The target is a bacterial Fido domain-containing protein.

Target sequence: MPPRIYPTVAETIEAHRLLMEEFGGLHGIRDKGLLESAVLRPQNGYYGNLIEEASALMESLANNHAFIDGNKRVSFVMTDAMLRANGYFLDVEPHEGHKLITEAMEKNRFRFPMIRDWIASIVKRLPA

Starting nanobody, numbered sequentially along the chain: QVQLQESGGGLVQAGGSLRLSCAASGSTFNIVAMGWYRQAPGKLRELVAAITSRGKIRYADSVKGRFTISRDNAKNTVYLQMNSLKAEDTAVYYCNAYSPRGEGIILYWGQGTQVTVSS

This is the structural model for those sequences.
């Protein structure tokens, strides 16, 4: 089995930078420690499969507020990127994904069990 | 969708040079940035170099002065010239590309190419 590929802090910062440049928003990291914690969470040995690891990443990036702006968008982008690095992707339009995240966070429901079930329902294997 | 194909990896002696290429194909007209990352055994994947479609370049501190990234926008191809190679440069090198989609960005990865630097 091929080894699991995980995102890094550097990749996440670069993706965030490009998101702010392309679509607007405030640049900057609010809390470096929270960013590092969020990015490293998937590979801490606690999670049993790729979907759970991706869910951990998405939950932490969306909720830890490590960036000044764009936390929800970067959480989706980096989760999708992690999955793509491992041969999968999120089969949902980014607009629809962002709307779901926003609505769930407003209701204080964007937590690991919901995220795991959602990712499981939309994840697809990349074409060979 | 975008496919990325790396080439140019291999075995090289310390102090030597190697040139990596990464060609993007498919729906490539909107790629706004491309770059190189590497992952050594037992380590996290790290940025090596990145270049935007407007020519803005970034390097990891560990490769500054030894590696040069360049891009041919017409061919949607990025190159990494690696000089003065050291044993610690041994890794799988991955190309990536960033492409806007709607209100977001898709990050595409290549399959990777092995670079091995022998002493």
């Amino acid at each position: 089995m091929p080894p699991r590929i995980y995102p890094t802090v550097a990749e996440t910062i670069e993706a965030h930078r490009l998101l702010m440049e392309e679509f607007g928003g405030l640049h900057g990291i609010r809390d470096k420690g929270l960013l590092e914690s969020a990015v490293l969470r998937p590979q801490n040995g606690y999670y049993g499969n790729l979907i759970e690891e991706a869910s951990a990443l998405m939950e932490s990036l969306a909720n830890n507020h490590a960036f000044i702006d764009g936390n929800k968008r970067v959480s989706f982008v980096m989760t999708d990127a992690m999955l793509r690095a491992n041969g999968y992707f999120l089969d949902v339009e980014p607009h629809e994904g962002h709307k779901l995240i926003t609505e769930a966070m407003e209701k204080n429901r964007f937590r690991f069990p919901m995220i795991r079930d959602w990712i499981a329902s939309i994840v697809k294997r990349l074409p060979a | 969708q975008v496919q990325l194909q790396e080439s140019g990896g291999g075995l090289v002696q310390a102090g030597g040079s190697l040139r990596l290429s990464c060609a993007a194909s498919g729906s490539t007209f909107n790629i706004v940035a491309m770059g190189w990352y590497r992952q050594a055994p037992g380590k996290l994947r790290e940025l090596v170099a990145a270049i935007t479609s407007r020519g803005k370049i970034r390097y990891a501190d560990s490769v500054k002065g030894r590696f040069t990234i360049s891009r041919d926008n017409a061919k949607n191809t990025v190159y990494l010239q690696m000089n003065s190679l050291k044993a610690e440069d041994t890794a799988v090198y991955y190309c990536n590309a960033y492409s806007p989609r709607g209100e977001g960005i898709i990050l595409y990865w290549g399959q990777g190419t092995q670079v091995t630097v022998s002493s």

All structures and binding effects described here are computed predictions, not measurements.

The first design is I105→F + L107→D, in CDR3, where I105 lies against target L18, L19 and F23, and L107 against target A81. The predicted annotation is strongly affinity-reducing. No reliable pose emerges, though crowding by the ring or a charge on a nonpolar patch could be responsible.

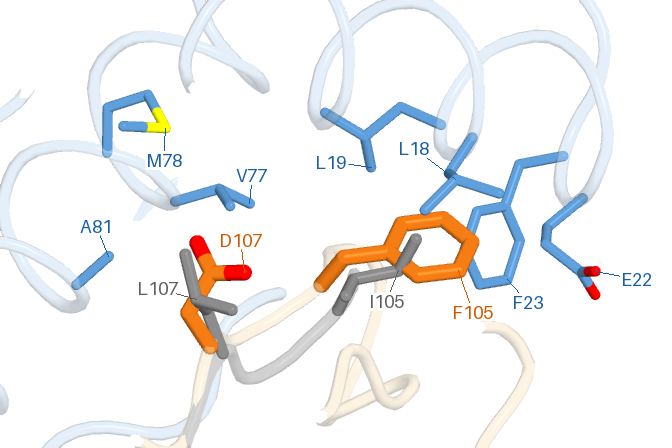
I105→F + L107→D laid onto the parent's pose near target L18, L19, F23 and A81, with old side chains gray, new ones orange and target residues blue. These views use one predicted model apiece and draw its polar contacts as dashes; the description keeps to bonds found in a majority of the models.

I106→Q + L107→K replaces the side chains resting on target R84 and A81. From what the model says, this likely diminishes binding severely. The placement is again uncertain; both designs put a charge at binder position 107, but neither isolates it.

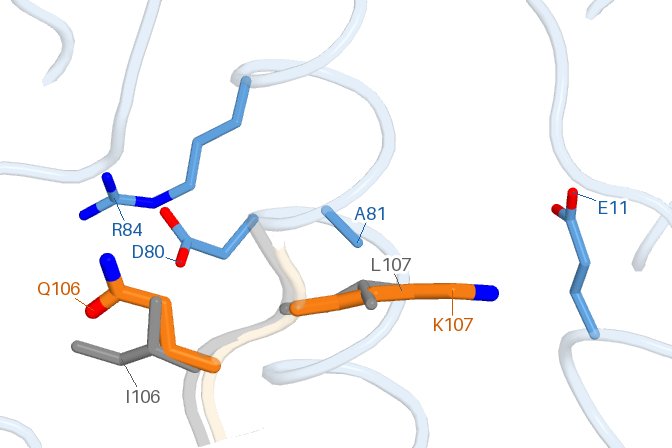
I106→Q + L107→K near target D80, A81 and R84.

I106→T changes only the residue against target R84. Predicted binding strength seems about level with the parent sequence, which is retained. Threonine keeps the contact, so a smaller β-branched side chain apparently suffices.

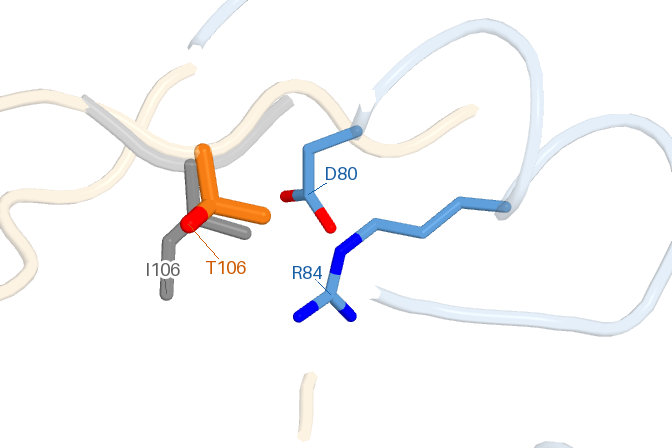
I106→T beside target D80 and R84.

V32→A trims a CDR1 residue that leans on target E22. Our model suggests that recognition is essentially unaffected, and the mutation is not kept. Alanine only grazes E22, while binder E103 gains a salt bridge and backbone hydrogen bond to target R73, possibly compensating.

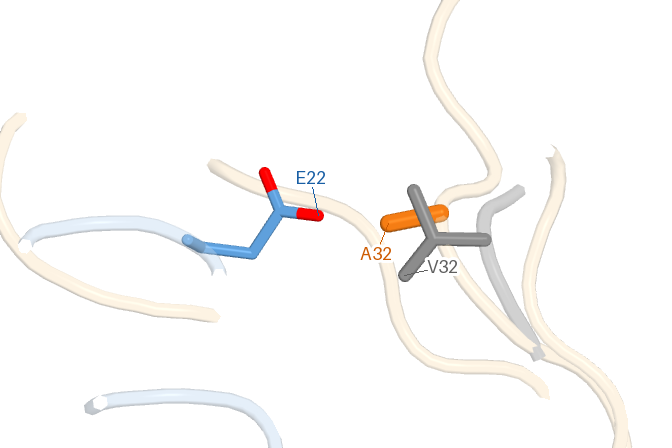
V32→A beside target E22.

Next comes Y98→F + R101→S, in CDR3. Y98 covers target E14, A15 and L18; R101 touches target P94 and pairs with E93, but sits near the like-charged R84. The nanobody is predicted to bind worse. Phenylalanine keeps the ring's contacts, whereas serine loses the salt bridge and hardly reaches P94, which may be the cost.

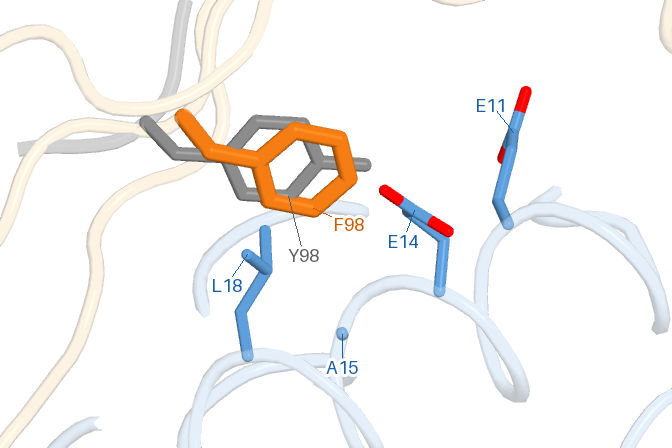
Y98→F against target E14, A15 and L18.

Y98→V + R101→Q alters the same two side chains. The computed annotation is roughly affinity-neutral, so the parent sequence stands. Valine touches only target L18, glutamine holds on to P94, and binder L44 picks up target T8. The E93 salt bridge therefore looks dispensable, and reaching P94 may matter more.

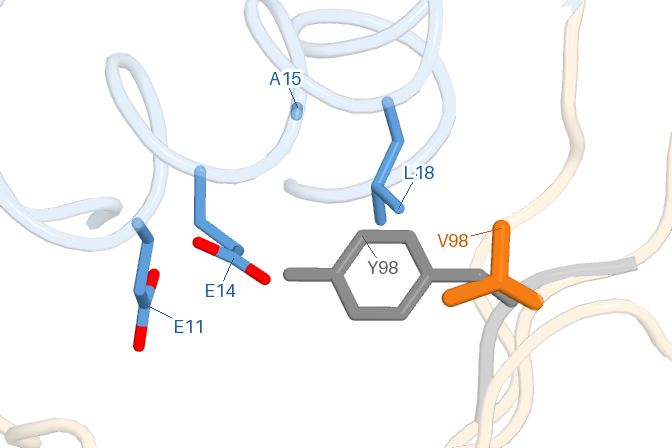
Y98→V near target E14, A15 and L18.

R58→Y + R101→Y removes that same CDR3 arginine and one in CDR2, which pairs with target E14 and lies against the like-charged R17. By the model's account, binding likely falls sharply. There is no dependable pose to inspect; losing both salt bridges is a plausible cause, but the mutations cannot be separated.

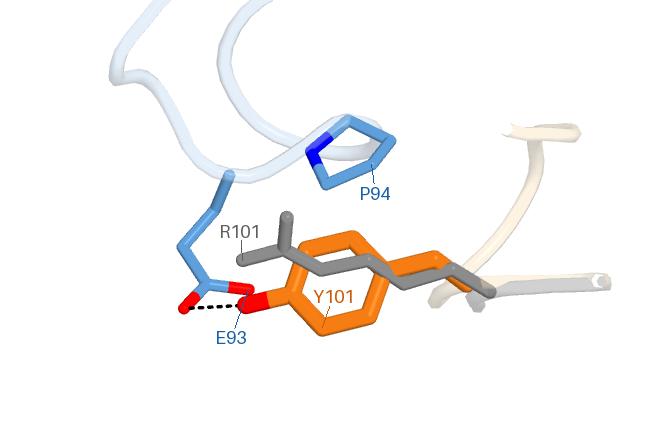
R101→Y near target E93 and P94.

G104→Y adds a side chain where CDR3 only brushes target L19, F23 and P94. Predicted binding is far stronger, and this becomes the parent sequence. The ring settles among target R73, F76, V77, P94 and H98, and the tyrosine hydrogen-bonds to H98's side chain and backbone. It seems to fill a largely nonpolar pocket that glycine left empty, outweighing the loss of binder V32's packing on target E22 and binder Y98's on target A15.

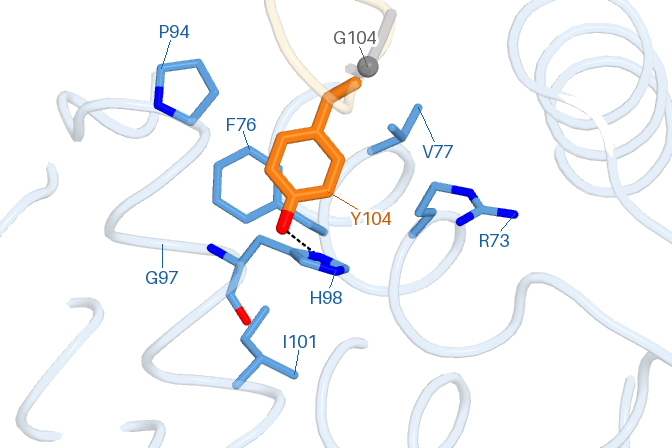
G104→Y among target R73, F76, V77, P94 and H98.

I105→T + I106→V shrinks the residues on target L18 and L19, and on R84, respectively. Our model suggests that this hinders recognition. Valine still meets R84, but threonine leaves L18 and only skims L19, F23 and V77. Since position 106 tolerated shrinking earlier, lost hydrophobic contact at 105 is the likelier cause.

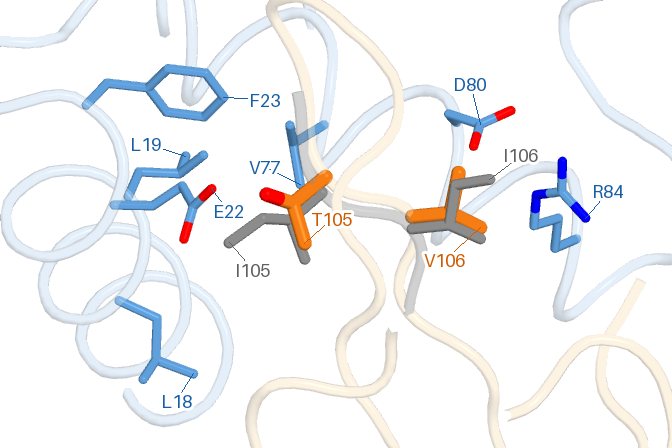
I105→T + I106→V near target L18, L19, F23 and R84.

R58→Q + G102→D changes the partner of target E14 and a CDR3 glycine that grazes target F23 and P94. The prediction is a poorer binder. Glutamine cannot keep the salt bridge, aspartate lands near the like-charged target E93, and binder E103 loses its hydrogen bonds to target H95. Either charge change could contribute.

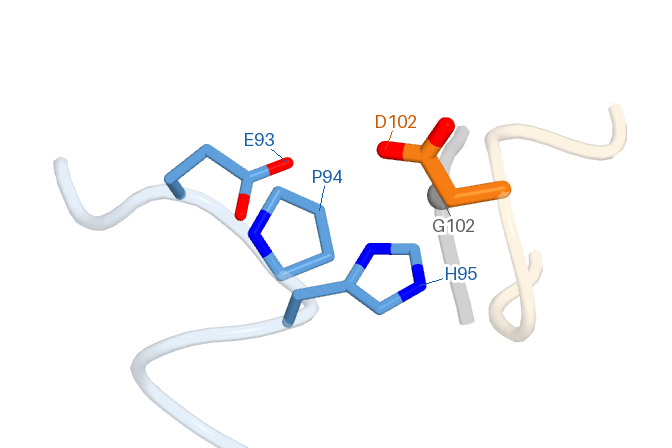
G102→D near target E93, P94 and H95.

Y104→E substitutes the ring nestled between target F76, P94 and H98. The predicted annotation is heavily affinity-reducing. Glutamate touches only F76 and makes no hydrogen bond to H98, presumably leaving the pocket underfilled and a charge in greasy surroundings.

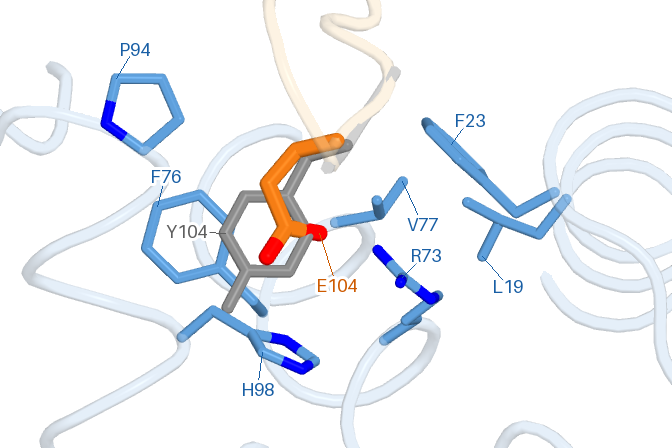
Y104→E near target F76, P94 and H98.

V32→Y + I105→H replaces a residue now just skirting target E22 and the isoleucine on target L18 and L19. Going by the model, binding likely drops steeply. Tyrosine finds only glancing contacts. Histidine hydrogen-bonds to E22 but gives up L18, and binder E103 lets go of target H95. A polar residue at 105 again looks a poor trade, though the tyrosine may share the blame.

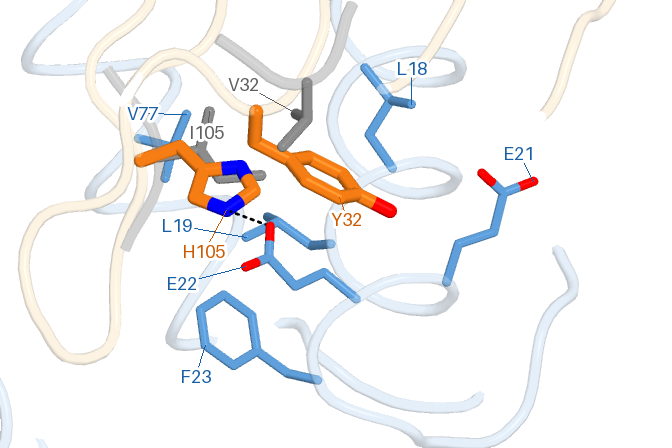
V32→Y + I105→H near target L18, L19, E21 and E22.

V32→G + R58→G strips the side chains facing target E22 and E14. Computed binding strength is far below that of the parent sequence. Neither glycine keeps a steady contact, and binder A33 comes off target L18. V32 was contributing little, so I suspect the lost E14 salt bridge, although glycines may also loosen the loops.

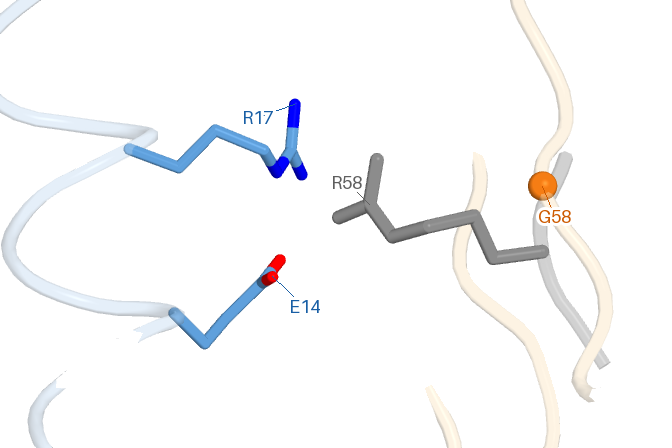
R58→G beside target E14 and R17.

P100→K + E103→P changes two CDR3 residues: P100 rests on target E22, and E103 hydrogen-bonds to target H95. Our model suggests enhanced recognition, and both mutations enter the parent sequence. Lysine lies against target F23, while the new proline contacts target P94, H95 and H98 and accepts a backbone hydrogen bond from R73. Proline may brace the loop beside binder Y104, but the gain belongs to the pair.

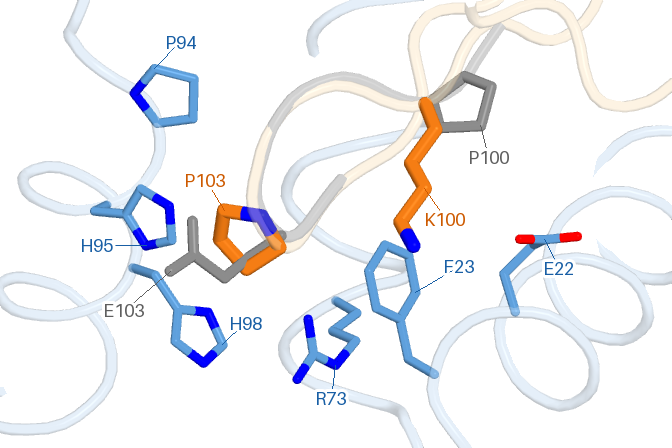
P100→K + E103→P near target E22, F23, R73, P94, H95 and H98.

P103→T + L107→I exchanges that proline and the leucine on target A81. The nanobody is predicted to bind about as well as before, and neither is adopted. Threonine keeps the backbone bond to target R73 but loses the proline's packing, while isoleucine reaches target V77 as well as A81. These changes may offset each other.

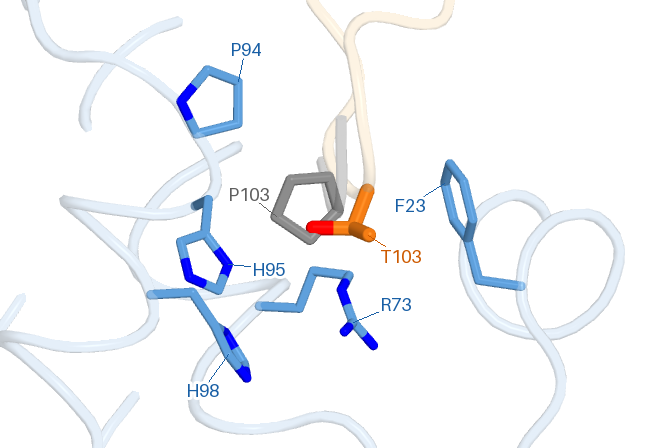
P103→T near target R73, P94, H95 and H98.

R101→Y + I105→L replaces an arginine now touching only target P94 and the isoleucine on target L18, L19 and V77. The predicted annotation is affinity-enhancing, and both are kept. Tyrosine lies against target F76 and P94 and hydrogen-bonds to the V92 backbone, leucine adds target F23, and binder K100 forms a salt bridge with target E22. Fuller nonpolar packing probably helps, though neither mutation is isolated. The earlier predicted loss with R101→Y may thus reflect its partner R58→Y, or the different loop around it.

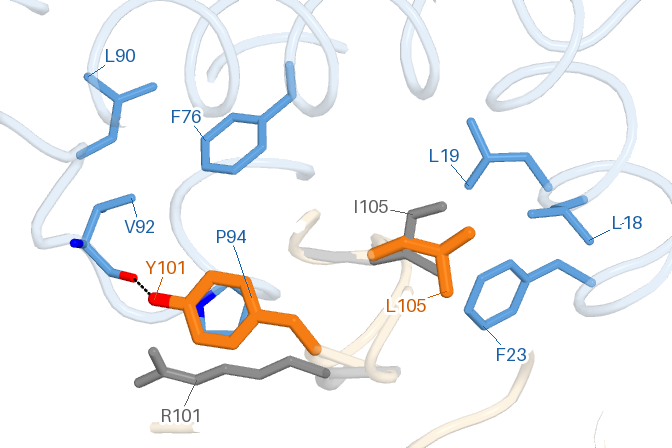
R101→Y + I105→L among target L18, L19, F23, F76, V92 and P94.

The best design overall carries P100→K + R101→Y + E103→P + G104→Y + I105→L, and is predicted to bind far better than the starting nanobody, with a confidently modelled interface.

Final sequence: QVQLQESGGGLVQAGGSLRLSCAASGSTFNIVAMGWYRQAPGKLRELVAAITSRGKIRYADSVKGRFTISRDNAKNTVYLQMNSLKAEDTAVYYCNAYSKYGPYLILYWGQGTQVTVSS

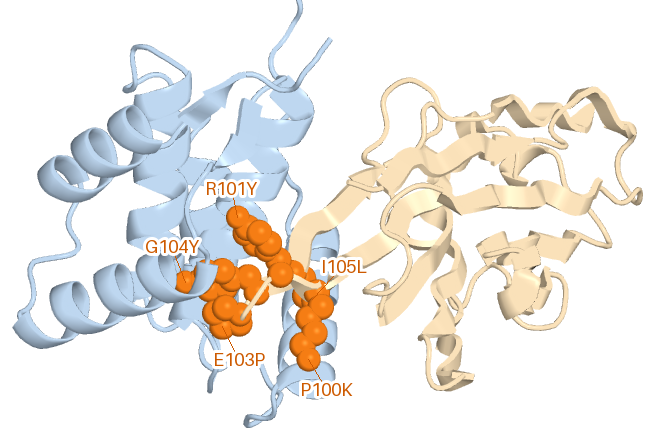
The final complex, with the target pale blue, the binder pale orange and the mutated side chains as orange spheres.

Above all, the predictions favor tyrosine at binder position 104, filling the pocket formed by target R73, F76, P94 and H98 and hydrogen-bonding to H98. Around it they favor an aliphatic residue at 105, against target L18, L19, F23 and V77; a side chain at 101 large enough to reach target P94; and leucine or isoleucine at 107, on target A81. Lysine at 100 with proline at 103 also does well, while 32, 98 and 106 tolerate some smaller residues.

The target's acidic helix face is best met with positive charge: in the final model, binder R45 pairs with target E11, R58 with E14, and R54 and K100 with E22. The clearest thing to avoid is glutamate at 104. On the evidence of paired mutations only, the predictions also argue against removing R58, or introducing a polar residue or phenylalanine at 105, a charge at 107, or an acid at 102 beside target E93.